Student: The target is a DUF5655 domain-containing protein from Eubacteriales.

Target sequence: MSIEELMFFQGMPQMLPIYTTLLEQLTRRHPDITVKVSKTQISLRNRYVFAAVSLPWRKVKGWPTEYLLLTFGLSHHREHPRIVQAVEPYPNRWTHHVLLTHPNQVDQTILDWVEEAYQFALVK

Starting minibinder: NKVREIFERFTDEDLRELARARGSPDEFRAAIRRRARRKAGGRLSDRELDELLEDVIALISEAIFWLDD

Structure prediction before any mutation:
Amino acid sequence: MSIEELMFFQGMPQMLPIYTTLLEQLTRRHPDITVKVSKTQISLRNRYVFAAVSLPWRKVKGWPTEYLLLTFGLSHHREHPRIVQAVEPYPNRWTHHVLLTHPNQVDQTILDWVEEAYQFALVK
Amino acid sequence: NKVREIFERFTDEDLRELARARGSPDEFRAAIRRRARRKAGGRLSDRELDELLEDVIALISEAIFWLDD
């Protein structure tokens, strides 16, 4: 884990265990995953960005005050109760957002969606 | 939809420049507002632009996810 990754969580350190759980599961399956830390997100990539995590930066009605926001990209719109928002900025390019508040929410459902995003990023 | 119309005036070059220079949330917001102000010209007042700006920022942030680095 890089210093940049640790510093990203300075404002909300209780979200770090969620990120480390997610990253450990993903890198176990795909050691080629690289990480890019910006001020607003940590991006996960193979050939391209397939997922990212971010911390709250504004209030959203109905969302908790503390969470790690998982974003993943697919070519289609996936609907599911855990996907709190999905946006298509370009045709057939859908970002999907999931709120994570505990490491145990990094379950097979999440890992399957991120796996789909990983595979899409390899072939797009 | 006025948000989408503003967003569509941003070129891929605009988005790459915003992504590369992505600073604090306030800096990012200000950079987007400056570009949106120029692109809108006289079509929108400052008040109208500011009412739409959060949605424009959100859409730009989603679009940046898909850019090549």

Tutor: Every structure and outcome here comes from computation, not from measurement.

Student: The binder's alanine 63, in helix 4, rests against the target's Tyr90. Does mutating it to leucine make the binder stick better?

Tutor: No, predicted binding is far worse. Leucine touches target Pro89 as well as Tyr90, and contacts appear elsewhere, but binder Arg4 loses its hydrogen bond to Pro89's backbone. The larger side chain probably crowds this target loop.

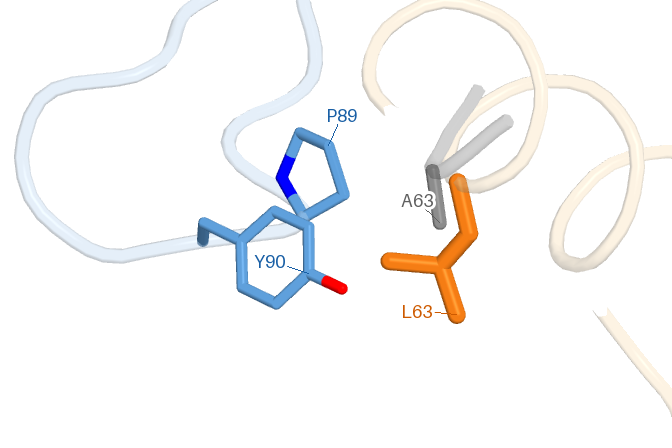
Alanine 63 to leucine beside Pro89 and Tyr90, with the old side chain gray, the new one orange and target residues blue. Only one of the repeated predictions is pictured each time, with dashes for its possible hydrogen bonds; the text follows the consensus of the predictions, so the two can differ.

Student: Isoleucine 57, in the same helix, grazes target Trp57. Does the proline variant lose affinity?

Tutor: Yes, predicted affinity drops. Proline makes no lasting target contact and, lacking a backbone NH, may disturb the helix.

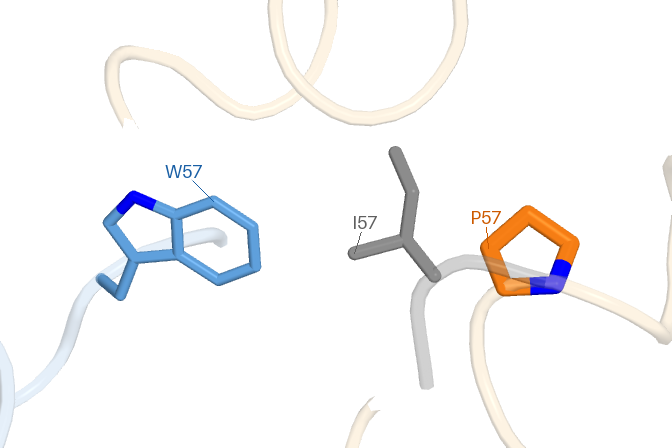
Isoleucine 57 to proline, with target Trp57.

Student: Arginine 22, in a binder loop, hydrogen-bonds to target Thr40. Does isoleucine there raise, lower or preserve binding?

Tutor: It preserves predicted binding. Isoleucine only brushes target Lys39, while binder Ile57 and Asp69 gain contacts that may compensate. We keep the starting design as the incumbent, the best so far.

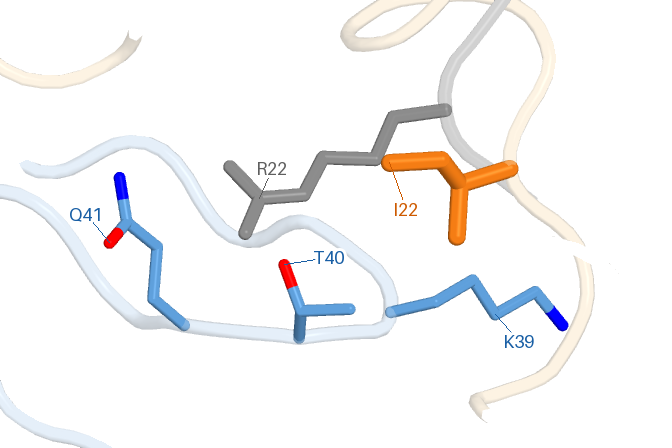
Arginine 22 to isoleucine, with target Lys39, Thr40 and Gln41.

Student: Tryptophan 66, in helix 4, lies against target Gly73, Tyr90, Arg93, Trp94, Thr95 and Phe120. Is it true that tyrosine would leave binding unaffected?

Tutor: No, binding is expected to drop. Tyrosine picks up Pro89 but loses Gly73, Trp94 and Phe120. A single ring seems too small for the space tryptophan fills.

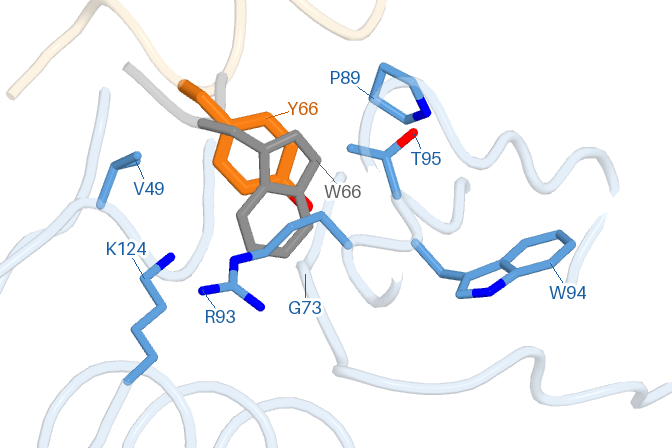
Tryptophan 66 to tyrosine, with target residues including Gly73, Arg93, Trp94 and Thr95.

Student: Arginine 4, in helix 1, hydrogen-bonds to the backbone of target Pro89. Is lysine bad news?

Tutor: Yes, predicted binding weakens. Lysine bonds to the backbone of target Glu88 instead. The charge is unchanged, so arginine's reach and multiple hydrogen-bond donors probably matter.

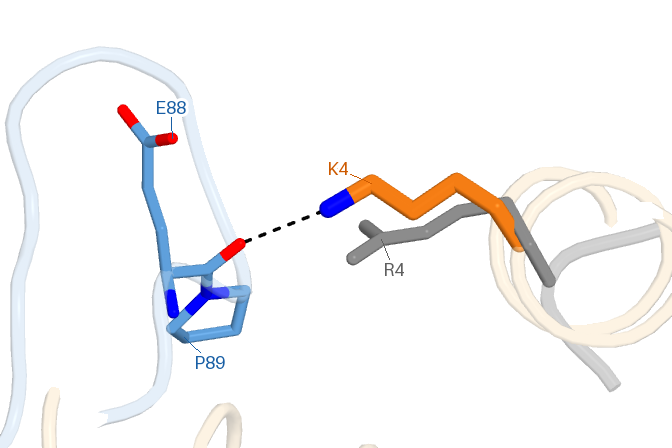
Arginine 4 to lysine, with target Glu88 and Pro89.

Student: Alanine 58, in helix 4, has no consistent target contact. Does glutamate make the binder stick better?

Tutor: Yes, predicted binding improves. Glutamate hydrogen-bonds to target Gln85 and lies against Val87, apparently spanning a gap that alanine cannot. This design becomes the incumbent.

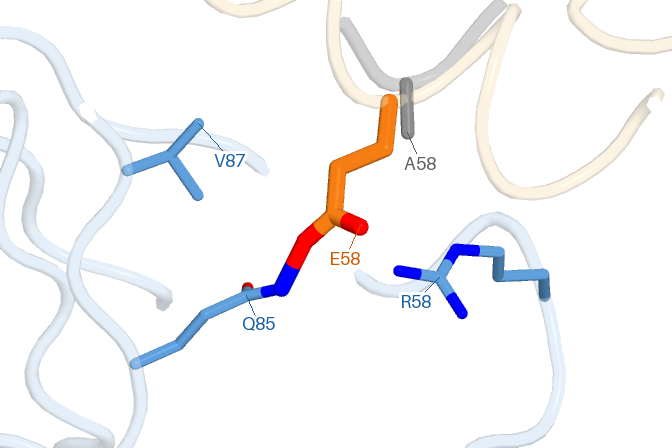
Alanine 58 to glutamate, with target Arg58, Gln85 and Val87.

Student: Glutamate 62, one turn along, touches target Val87 and Pro89 and hydrogen-bonds to Thr95 and His97. Does the alanine variant lose affinity?

Tutor: No, predicted affinity is preserved. Alanine loses His97 but still touches Val87, Pro89 and Thr95, with a backbone hydrogen bond to Thr95. Contacts elsewhere come and go, including a new salt bridge from binder Glu54 to target Arg58. The carboxylate seems dispensable, though the incumbent retains it.

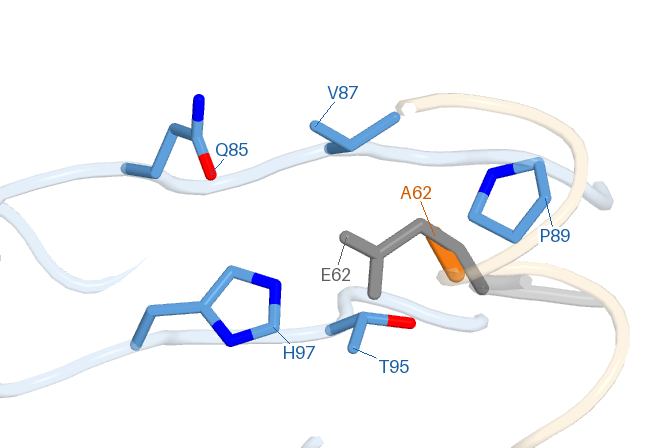
Glutamate 62 to alanine, with target Val87, Pro89, Thr95 and His97.

Student: Phenylalanine 7, in helix 1, sits against target Pro89 and Tyr90. Does tyrosine raise, lower or preserve binding?

Tutor: It lowers predicted binding. Tyrosine hydrogen-bonds to Pro89's backbone but leaves Tyr90. Binder Arg4 loses its own bond to that backbone, and the salt bridges from binder Asp68 and Asp69 disappear. The added hydroxyl may compete with Arg4.

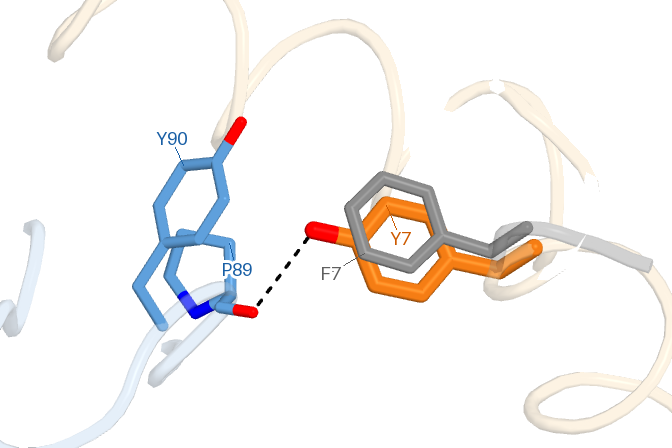
Phenylalanine 7 to tyrosine, with target Pro89 and Tyr90.

Student: Leucine 59, in helix 4, only skims target Val87 and Pro89. Is it true that valine would leave binding unaffected?

Tutor: No, predicted binding falls sharply. Valine just brushes Pro89, and binder Asp68 loses its salt bridge to target Arg45. Those changes hardly explain so large a drop. Valine, shorter and less suited to helices, may unsettle the binder itself.

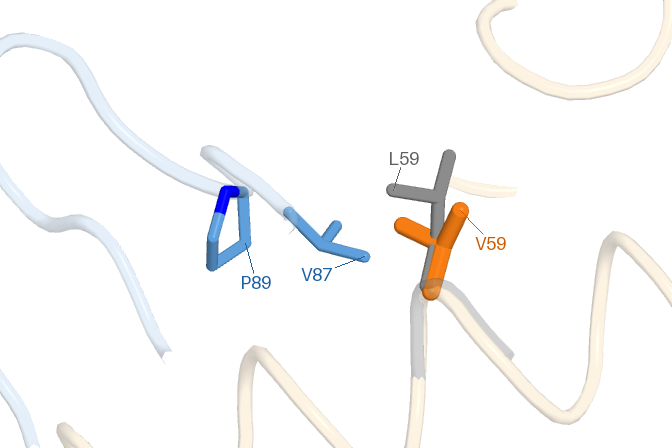
Leucine 59 to valine, with target Val87 and Pro89.

Student: Phenylalanine 65, also in helix 4, covers target Val49, Phe50, Ala51, Thr71, Phe72, Gly73 and Thr95. Is valine bad news?

Tutor: Yes, very bad news for predicted binding. Valine reaches only Thr71, and binder Glu62, Trp66 and Asp69 each lose an interaction, although Trp66 gains a hydrogen bond. This patch of target strands seems to need a broad hydrophobic ring.

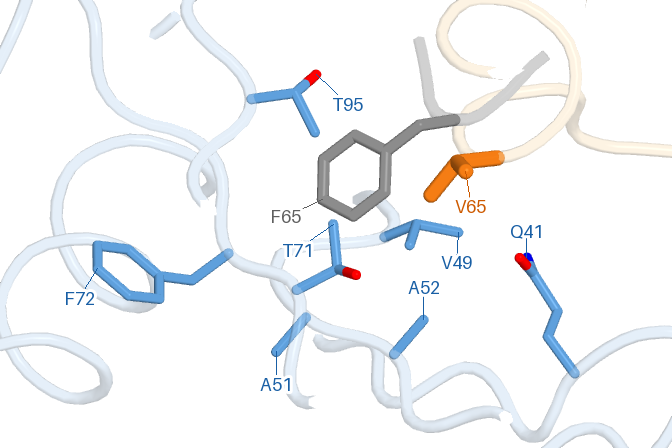
Phenylalanine 65 to valine, with target residues including Val49, Ala51, Thr71 and Phe72.

Student: Serine 61, in helix 4, makes no regular contact with the target. Does isoleucine make the binder stick better?

Tutor: Yes, predicted binding improves. Isoleucine lightly touches target Trp57 and Arg58, and binder Glu58 gains a salt bridge to that arginine, while binder Asp69 loses its salt bridges. A moderate hydrophobic side chain may help settle this target loop. The new incumbent carries Glu58 and Ile61.

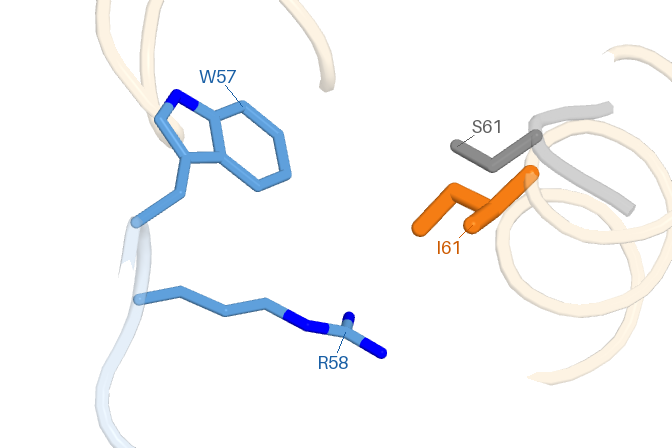
Serine 61 to isoleucine, with target Trp57 and Arg58.

Student: In this incumbent, leucine 59 grazes target Val87, Glu88 and Pro89. Does the valine variant lose affinity here?

Tutor: Yes, the predicted loss is again large, even though valine rests on Pro89 and binder Glu58 settles against target Gln85. The contacts don't explain it, which again suggests a structural role for leucine.

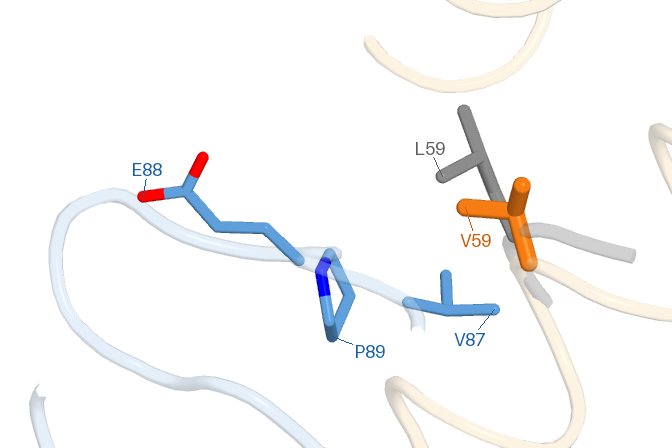
Leucine 59 to valine, with target Val87, Glu88 and Pro89.

Student: Isoleucine 61 has only light contact with target Trp57 and Arg58. Does tryptophan raise, lower or preserve binding?

Tutor: It lowers predicted binding. Tryptophan presses against target Thr40 and Trp57, but binder Arg22 and Gly23 lose their backbone hydrogen bonds to target Lys39 and Trp57, and Arg22 leaves the Trp57 ring. The bulk probably displaces that binder loop.

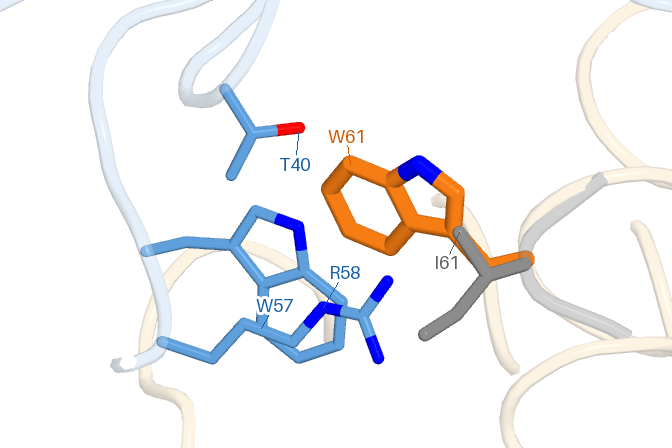
Isoleucine 61 to tryptophan, with target Thr40, Trp57 and Arg58.

Student: Serine 24, in that loop, brushes target Trp57. Is it true that valine would leave binding unaffected?

Tutor: No, binding is expected to drop. Valine has no stable target contact, and the same Arg22 and Gly23 interactions vanish, despite gains at binder Ile61 and Asp68. Serine may shape the turn into helix 3 in a way valine cannot.

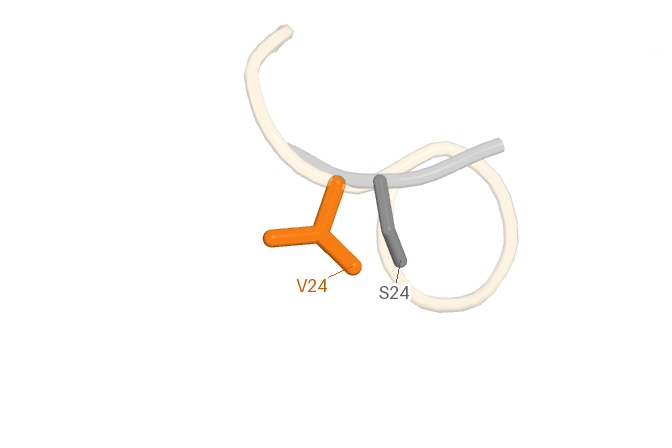
Serine 24 to valine, with the old binder laid onto the new pose and no target residue close enough to draw.

Student: Isoleucine 32, in helix 3, has no persistent target contact. Is valine bad news?

Tutor: No, it is predicted to be good news. Valine has no such contact either. Target Thr95 now hydrogen-bonds to binder Trp66 and to the backbone of Glu62, instead of Glu62's side chain. A subtle repacking of the helices is possible, but the contacts leave the cause unclear. Val32 joins the incumbent.

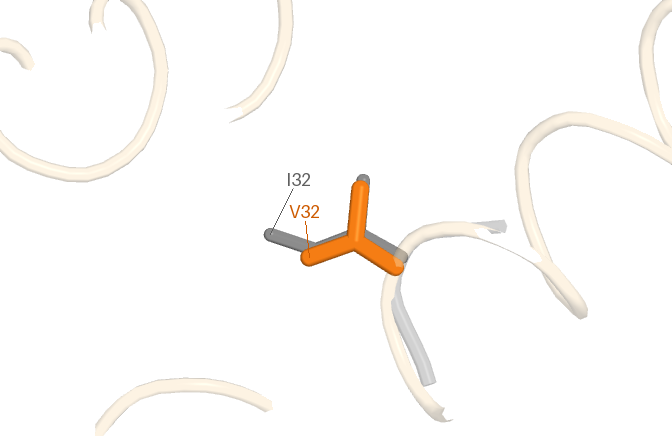
Isoleucine 32 to valine, with no target residue close enough to draw.

Student: Arginine 22 now lies against target Thr40 and Trp57 and makes a backbone hydrogen bond to Lys39. Does tyrosine make the binder stick better?

Tutor: No, predicted binding is worse. Tyrosine keeps Thr40 and Trp57 but loses the Lys39 bond, and binder Phe7 leaves target Tyr90. Since isoleucine was tolerated in an earlier round, charge may matter less than how a rigid ring fits the current loop arrangement.

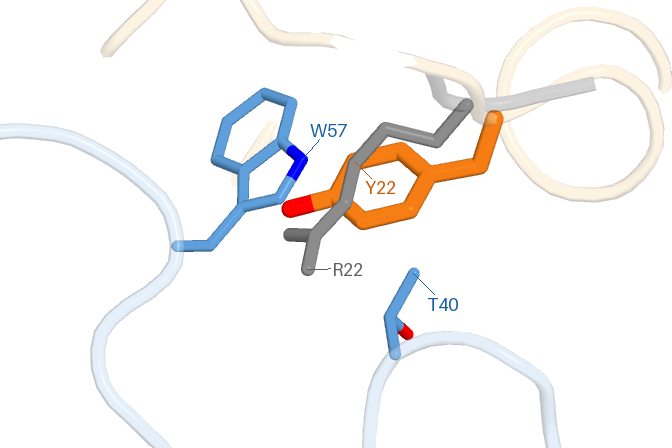
Arginine 22 to tyrosine, with target Thr40 and Trp57.

Student: Glutamate 62 now touches target Val87, Pro89 and Thr95 and hydrogen-bonds to His97. Does the alanine variant lose affinity in this incumbent?

Tutor: No, predicted affinity again holds. The His97 contact goes, while the others remain, including the backbone hydrogen bond to Thr95. The His97 bond may barely repay the cost of stripping water from a carboxylate. The incumbent stays.

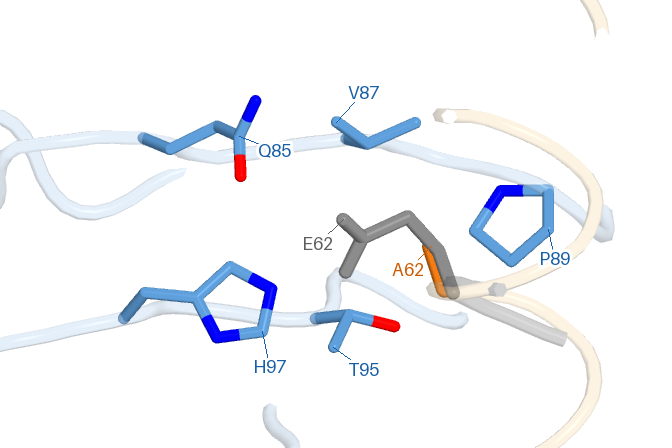
Glutamate 62 to alanine, with target Val87, Pro89, Thr95 and His97.

Student: Which design is best overall?

Tutor: The one combining alanine 58 to glutamate, serine 61 to isoleucine and isoleucine 32 to valine. It is predicted to bind far better than the start, with a confidently modelled interface.

Final sequence: NKVREIFERFTDEDLRELARARGSPDEFRAAVRRRARRKAGGRLSDRELDELLEDVIELIIEAIFWLDD

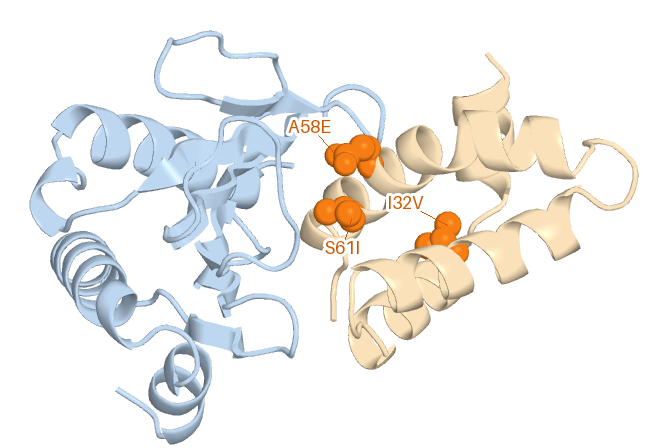
The final complex, with the target pale blue, the binder pale orange and side chains that differ from the start as orange spheres.

Student: What does this target want from a binder?

Tutor: The predictions favor large aromatics on helix 4: Phe65 across the target strands around Ala51 and Phe72, and Trp66 reaching Trp94 and Phe120. At the target's Pro89 and Tyr90, they favor binder Arg4 for backbone hydrogen bonds, Phe7 without a hydroxyl, and a small Ala63.

Near target Trp57 and Arg58, they favor an acidic residue at binder position 58, a medium-sized hydrophobic one at 61, and an undisturbed loop from Arg22 to Ser24. Binder Leu59 and Val32 are preferred despite little or no direct contact, while position 62 accepts glutamate or alanine.

They disfavor shrinking the aromatics or Leu59, putting proline at 57, and adding bulk that gains a local contact at the expense of the binder's hydrogen bonds to the target backbone.